Scientist: The target is a DUF4262 domain-containing protein from Vibrio, or possibly one domain of it: MMTPLDKLKRNVEAMNFHRHNIQTIGISIISVGELGFSYTLGASQSGLPDLIATNVSQAAALHIFNTIFQSWLKEGYRDGRITDLFESPESGRDVAIYIKPIEYNDHLIDNYVTQAYNFYRMLPEFVSPKHGIRYVQVFAPDNQGKTQFEAGFNMQYHQMLVEEPIGNLQ

The starting design is a 69-residue minibinder: GYVTVLIYASPNEPGPNAEALIILEKPYRDKLTPEVKAELREIAKEAARRGKSVLVIIDEENRIVNIID

Predicted complex (target, then binder):
């Protein structure tokens, strides 16, 4: 049974973990493994949006988010269809991802980025005064390297749009 | 340096018929040997079966030195 003190200690440890990661690489990544989504917090301190992805496992989210974020730090923010970050070593072909800006609203906070909302509320020095808190949704490719917005996309790789209403939840 | 390969598997439909995609970052455009590619294909089959992506760390001698899931 977890005591109130144990809960407080865990929360402090989580906050320190996030602060360390943000200071080290610019973002911290939260994976909700049983629900199958991951998101970042801390990107606002760099004046960049945080990232979210659904229907991907933790290892994929970690790698893709870090690759995008480092690309943004080095080359500036960009979104839409991105083909210059990844390739398939077997085919040598470009592997596309898609970056979609999304609204930072109560729907996103309540259903997805709750821990990031709480972090930024508790530590407002991590929020960009100029840009505030923003999010993008990241869409990984299918097994052919296509995004879900392209013809021929393999729907077994579909990622749920975070902007869609969650009306049929169990 | 080391090269990170993402074995990307969707969690939606895991199983013996699932496929994973082997993904390499473009700035690290090292050529992989046929031997390590064969190892990556076997890892990809297991990742697809489980519906769980993994990161494979490969050294300059094309040897797998770590797998992170």
């Amino acid at each position: 049974m977890m005591t109130p003190l144990d809960k407080l200690k865990r929360n402090v440890e989580a906050m320190n973990f996030h602060r360390h990661n943000i200071q080290t690489i610019g973002i911290s990544i939260i994976s909700v493994g049983e629900l199958g989504f991951s998101y970042t917090l801390g990107a606002s301190q760099s004046g960049l949006p945080d990232l979210i992805a659904t229907n991907v496992s933790q290892a994929a989210a970690l790698h893709i988010f870090n690759t995008i974020f480092q690309s943004w730090l080095k080359e500036g923010y960009r979104d839409g269809r991105i083909t210059d970050l990844f390739e398939s070593p077997e085919s040598g072909r470009d592997v596309a991802i898609y970056i979609k800006p999304i609204e930072y609203n109560d729907h996103l906070i309540d259903n997805y980025v709750t821990q990031a909302y709480n972090f930024y509320r508790m530590l407002p020095e991590f929020v960009s005064p100029k840009h505030g808190i923003r999010y993008v949704q990241v869409f990984a490719p299918d097994n052919q390297g296509k995004t879900q917005f392209e013809a021929g996309f393999n729907m077994q790789y579909h990622q749920m749009l975070v902007e869609e209403p969650i009306g049929n939840l169990q | 340096g080391y090269v990170t390969v993402l074995i990307y598997a969707s969690p939606n439909e895991p199983g013996p018929n699932a496929e994973a995609l082997i993904i390499l970052e473009k700035p690290y455009r090292d050529k992989l040997t046929p031997e390590v590619k064969a190892e990556l294909r076997e890892i990809a089959k297991e990742a697809a079966r489980r519906g769980k992506s993994v990161l494979v760390i490969i050294d300059e001698e094309n040897r797998i030195v770590n797998i992170i899931d």

Where does it sit?

Colleague: Its strands lie against the target helix carrying His63 and Ile64, and against target loop residues Phe86, Pro89, Val95 and Pro141. A binder loop reaches toward the target's Asn55, Gln156 and Tyr157. All structures and binding outcomes here are computed, not measured.

Scientist: What does P11Q do to binding?

Colleague: It is predicted to weaken it. The binder's loop proline rests against target Asn55 and Val56. Glutamine gives up Asn55 and hydrogen-bonds to the target's Ser57 backbone, which may not repay the loss of proline's rigidity.

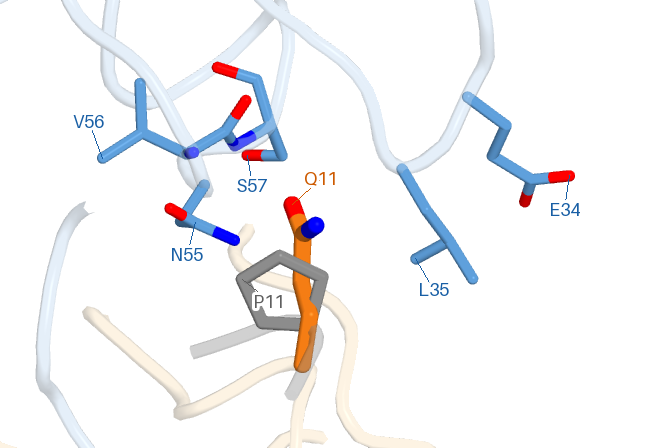
P11Q near target Asn55, Val56 and Ser57, with the old side chain gray, the new one orange and target residues blue. These views use one predicted model apiece and draw its polar contacts as dashes; the discussion ignores those that don't recur across predictions.

Scientist: Is the K26R variant stronger or weaker than the running best, still the starting design?

Colleague: Weaker, by prediction. Arginine keeps this loop position's salt bridge to target Asp94, but loses the packing along target Leu85 to Glu87 and a hydrogen bond to the target's Thr83 backbone. The slimmer lysine seems to fit better.

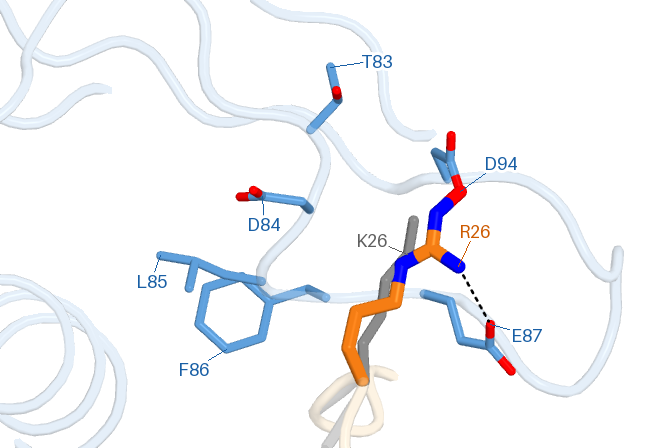
K26R beside target Thr83 to Glu87 and Asp94.

Scientist: Could I22H weaken the interaction?

Colleague: Yes, the predicted loss is large. Ile22, on the binder's second strand, lies against target Pro89, whereas the histidine variant cannot be placed reliably. A polar ring may be a poor partner for proline's hydrocarbon surface.

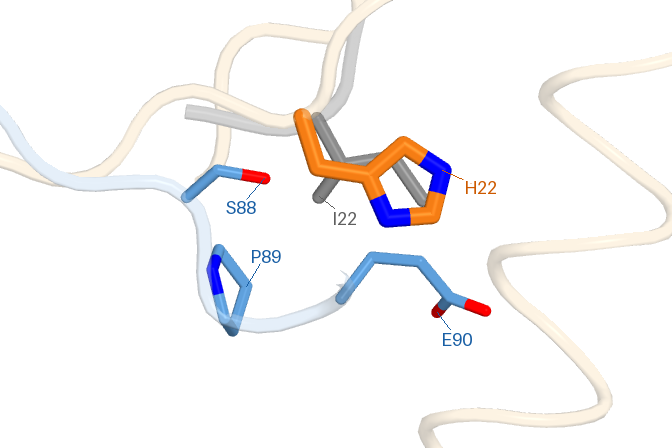
I22H near target Ser88, Pro89 and Glu90.

Scientist: True or false: Y8L makes a weaker binder.

Colleague: False, predicted binding strengthens, and the change is kept. On the first strand, tyrosine touches target Val56, Ala60, Ala140 and Tyr157, while leucine settles against target Ala140 and Pro141. A smaller hydrophobic group may fit more comfortably, despite its shorter reach.

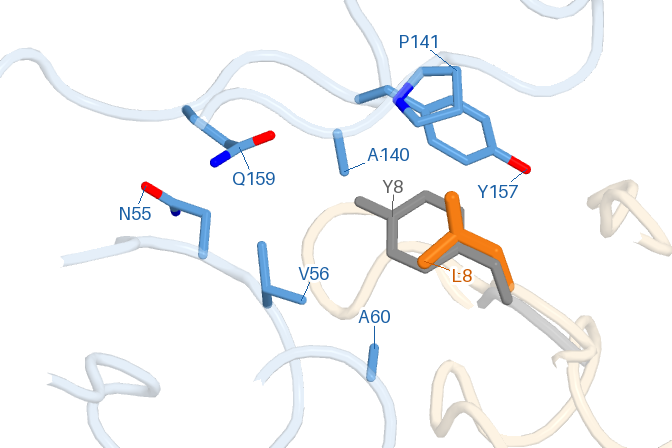
Y8L among target Val56, Ala60, Ala140, Pro141 and Tyr157.

Scientist: What consequence does I23M have?

Colleague: Modelled binding becomes stronger, so it joins Y8L. Both side chains reach from the second strand to target Phe86 and Val95. The unchanged partners don't explain the gain, though flexible methionine might follow their surfaces more closely.

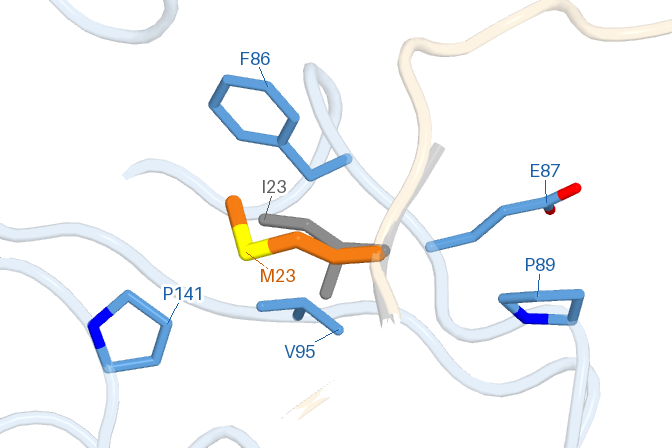
I23M near target Phe86, Val95 and Pro141.

Scientist: Does A20Y bind more or less strongly than the running best?

Colleague: Less strongly, in the prediction. The binder's loop alanine only grazes target Asn143 and Tyr157. Tyrosine also brushes target Glu90, but apparently finds nowhere to bury its ring.

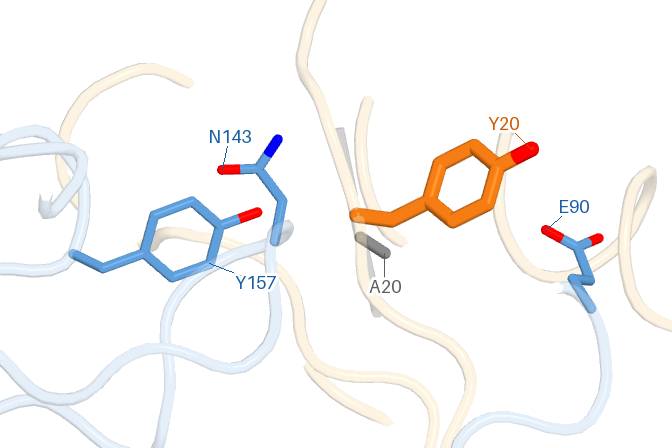
A20Y near target Glu90, Asn143 and Tyr157.

Scientist: Could V54I weaken binding?

Colleague: Yes, it is expected to. Valine on the third strand just reaches target Ala59, and isoleucine has no consistent target partner. Such marginal contact leaves the loss unexplained.

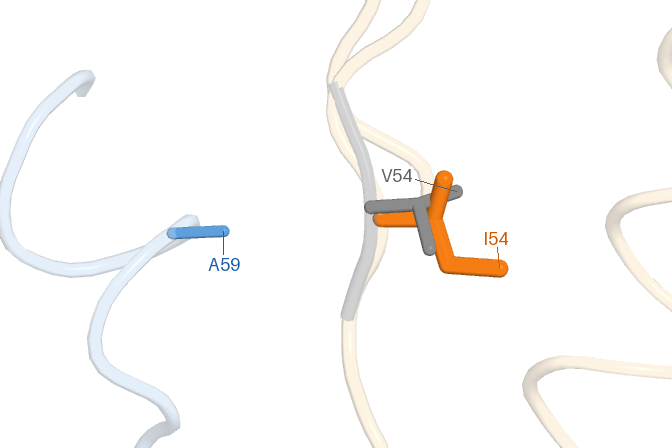
V54I with target Ala59.

Scientist: True or false: S10M weakens binding.

Colleague: True, and the computed drop is large. The binder's loop serine hydrogen-bonds to the target's Gln156 backbone and touches target Tyr157. Methionine keeps only the latter, while binder Pro11 and Asn12 lose contacts with target Asn55. Its bulk may displace the loop.

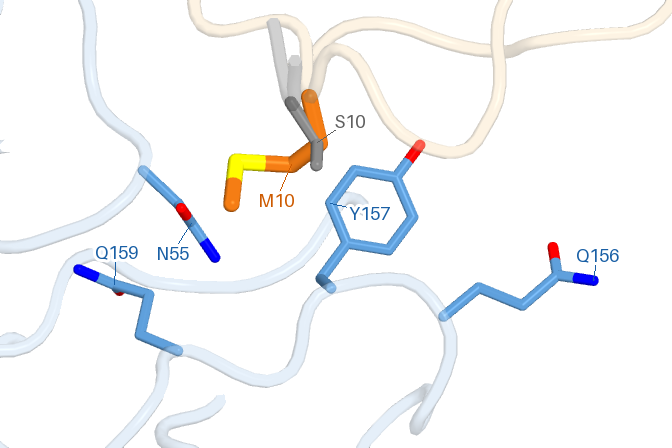
S10M near target Asn55, Gln156 and Tyr157.

Scientist: What does S10N do?

Colleague: Predicted binding becomes much weaker. Asparagine touches target Gln156 and Tyr157 without reproducing serine's hydrogen bond, and neighboring loop contacts again slip. Being polar seems not to be enough.

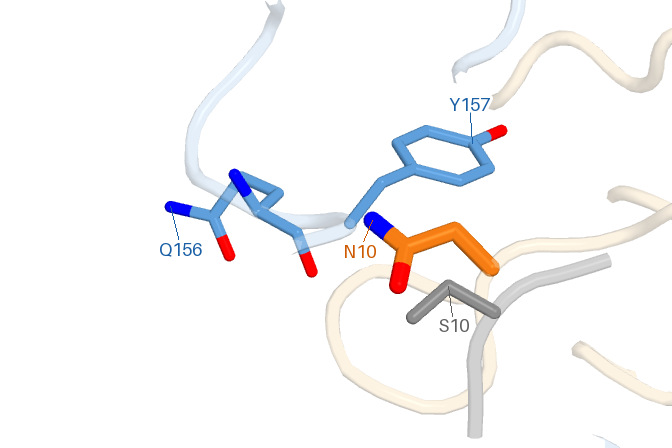
S10N beside target Gln156 and Tyr157.

Scientist: Is the N12H variant stronger or weaker?

Colleague: Neither; it is modelled about on par and isn't adopted. The loop asparagine hydrogen-bonds to target Asn55 and the backbones of target Gln156 and His158, while histidine simply leans on Gln156. New hydrogen bonds elsewhere, including binder Glu13 to target Asn154, may compensate.

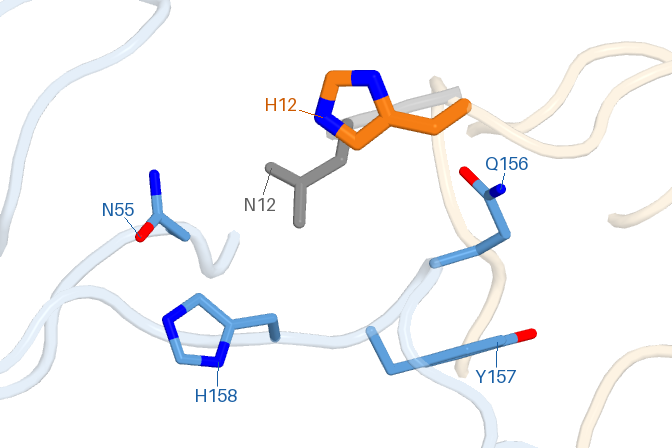
N12H near target Asn55, Gln156 and His158.

Scientist: Could L24V weaken the interaction?

Colleague: Unlikely; it is predicted to strengthen it and is carried forward. Both loop residues make a backbone hydrogen bond with target Glu87 and lie against it and target Pro89. Valine's branching may favor an extended backbone, and binder Glu25 next door regains a hydrogen bond to target Thr67.

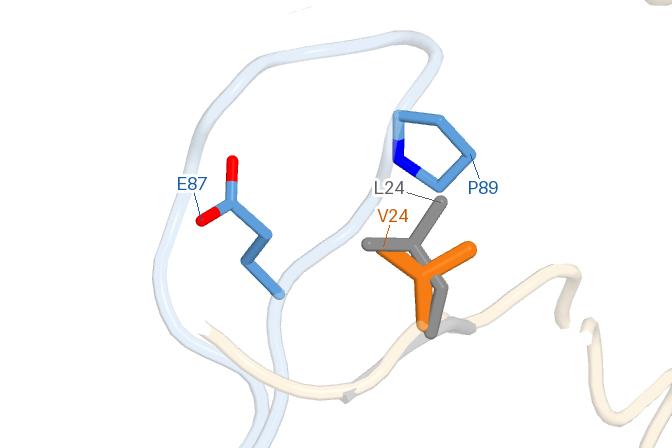
L24V beside target Glu87 and Pro89.

Scientist: True or false: M23F makes a weaker binder.

Colleague: True, a far weaker one by prediction. In the running best, methionine touches target Ile64, Phe86 and Val95. Phenylalanine trades Ile64 for target Pro141, and binder contacts farther away are lost. The rigid ring may shift how the binder sits.

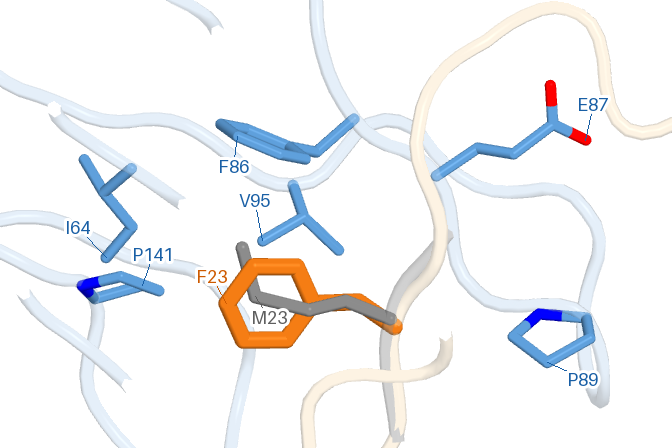
M23F among target Ile64, Phe86, Val95 and Pro141.

Scientist: How does E25S affect binding?

Colleague: Computed binding weakens. The loop glutamate lies along target His63, Thr67 and Phe86 and hydrogen-bonds to Thr67. Serine offers just a hydrogen bond to His63, and is probably too short to cover that patch.

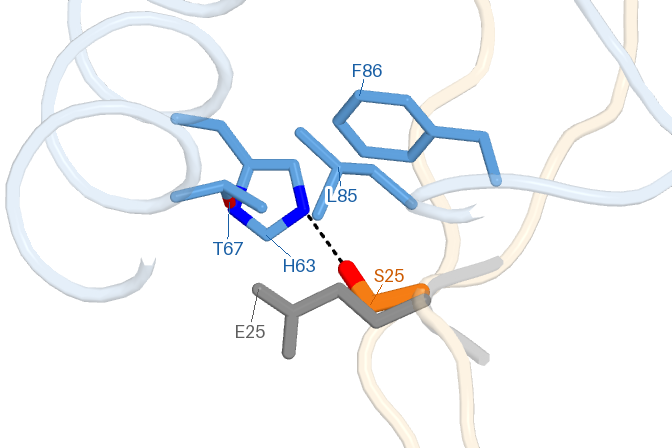
E25S near target His63, Thr67 and Phe86.

Scientist: Is K37E stronger or weaker than the running best?

Colleague: The prediction puts them about level, so lysine stays. From the binder's helix, it touches target Pro89 and hydrogen-bonds to its backbone. Glutamate hardly reaches that residue, which suggests the contact is dispensable.

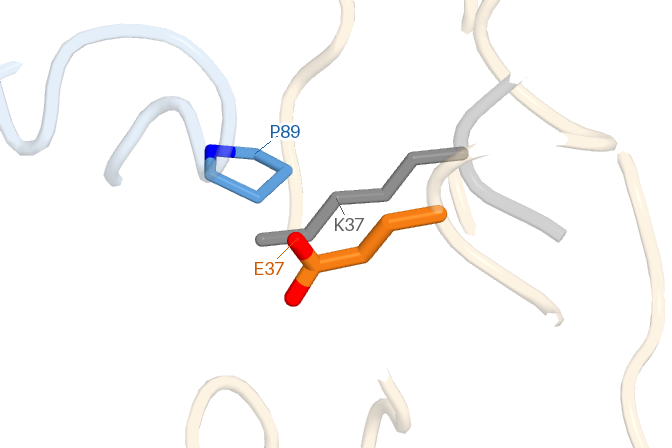
K37E with target Pro89.

Scientist: Might E13Y weaken the interaction?

Colleague: Unlikely; modelled binding stays similar, and the change isn't kept. The loop glutamate touches target Gln156, and tyrosine adds target Tyr157. Binder Asn12 meanwhile loses its hydrogen bond to the Gln156 backbone, perhaps cancelling any benefit.

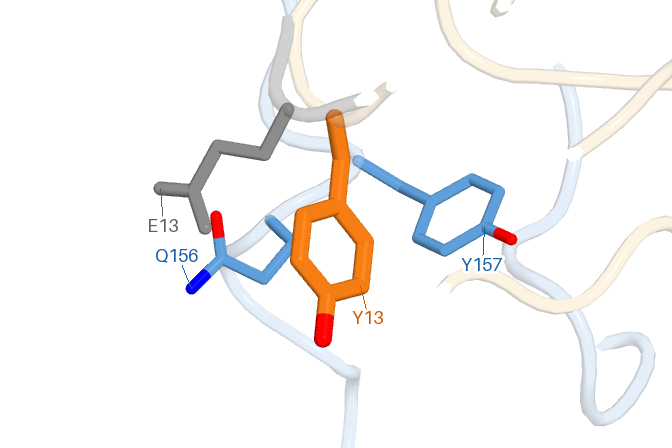
E13Y beside target Gln156 and Tyr157.

Scientist: True or false: A9Y weakens binding.

Colleague: True, according to the prediction. The loop alanine only skims target Tyr157, whereas tyrosine meets target Val56 and Ala140 and hydrogen-bonds to target Gln159. However, binder Thr4 and Leu6 lose target His63 to their neighbors, suggesting that making room for the ring dislodges the first strand.

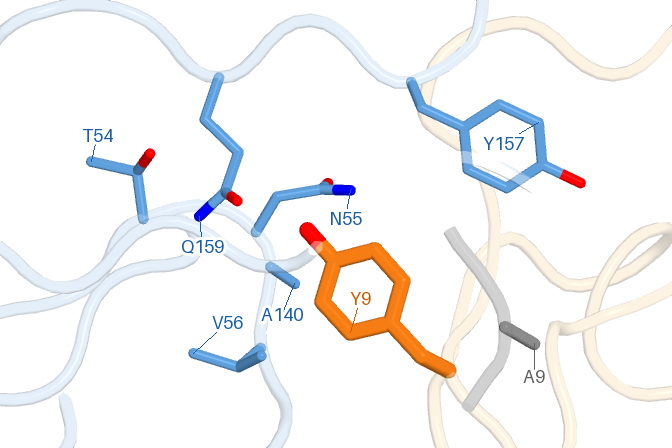
A9Y among target Val56, Ala140, Tyr157 and Gln159.

Scientist: What consequence does S10P have?

Colleague: Essentially none for predicted binding, so serine remains. Proline touches target Gln156 and Tyr157 without serine's hydrogen bond, so losing that bond cannot alone explain S10M and S10N. Compactness may matter more, and a new backbone hydrogen bond between binder Asn12 and target Gln156 may help.

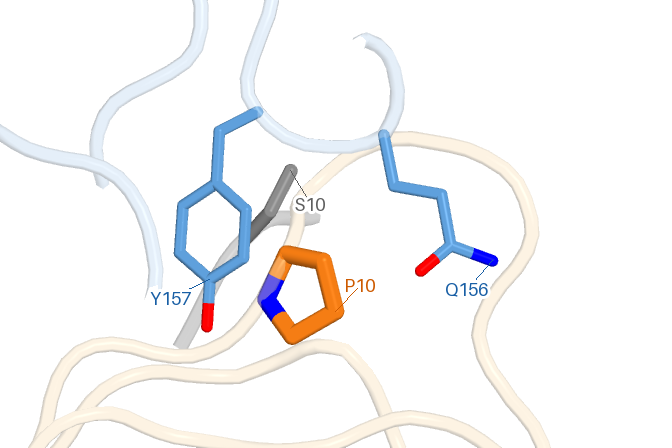
S10P beside target Gln156 and Tyr157.

Scientist: Is the M23R variant stronger or weaker?

Colleague: It is predicted to be far weaker. Methionine lies against target Ile64, Phe86 and Val95, but with arginine no dependable binding arrangement emerges. Burying a charge among those nonpolar residues is probably too costly.

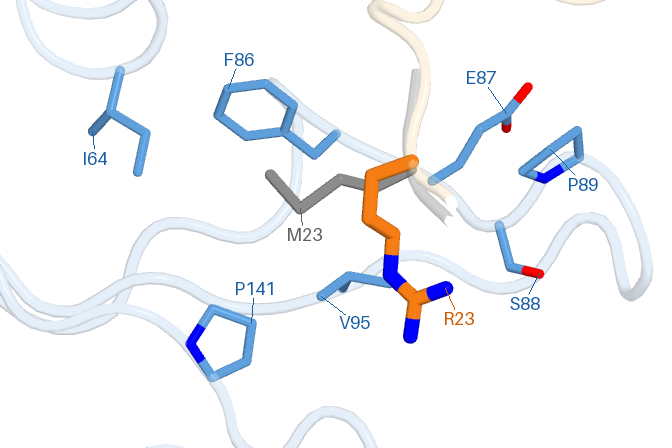
M23R near target Ile64, Phe86 and Val95.

Scientist: Which design comes out best overall?

Colleague: The one carrying Y8L, I23M and L24V, which is predicted to bind far better than the start: GYVTVLILASPNEPGPNAEALIMVEKPYRDKLTPEVKAELREIAKEAARRGKSVLVIIDEENRIVNIID

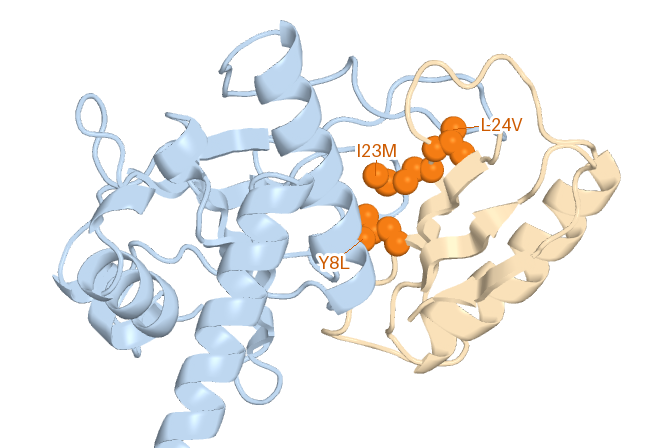
The final complex, with the target pale blue, the binder pale orange and the Y8L, I23M and L24V side chains as orange spheres.

Scientist: So what does this target want from a binder?

Colleague: The predictions favor well-fitted hydrophobic side chains on the binder: Leu8 against target Ala140 and Pro141, Ile22 against target Pro89, and flexible Met23 against target Ile64, Phe86 and Val95. Next along the binder, they favor Val24 pairing its backbone with target Glu87, a long Glu25 reaching target Thr67, and Lys26 bridging to target Asp94. Binder position 10 does best with compact serine or proline, while positions 12, 13 and 37 tolerate the changes tried.

They argue against an aromatic ring or arginine at binder position 23, histidine at 22, and added bulk at 9, 10, 20, 26 or 54, and they prefer leaving binder Pro11 and Glu25 as they are. Throughout, a side chain that fits appears to matter more than one that adds contacts.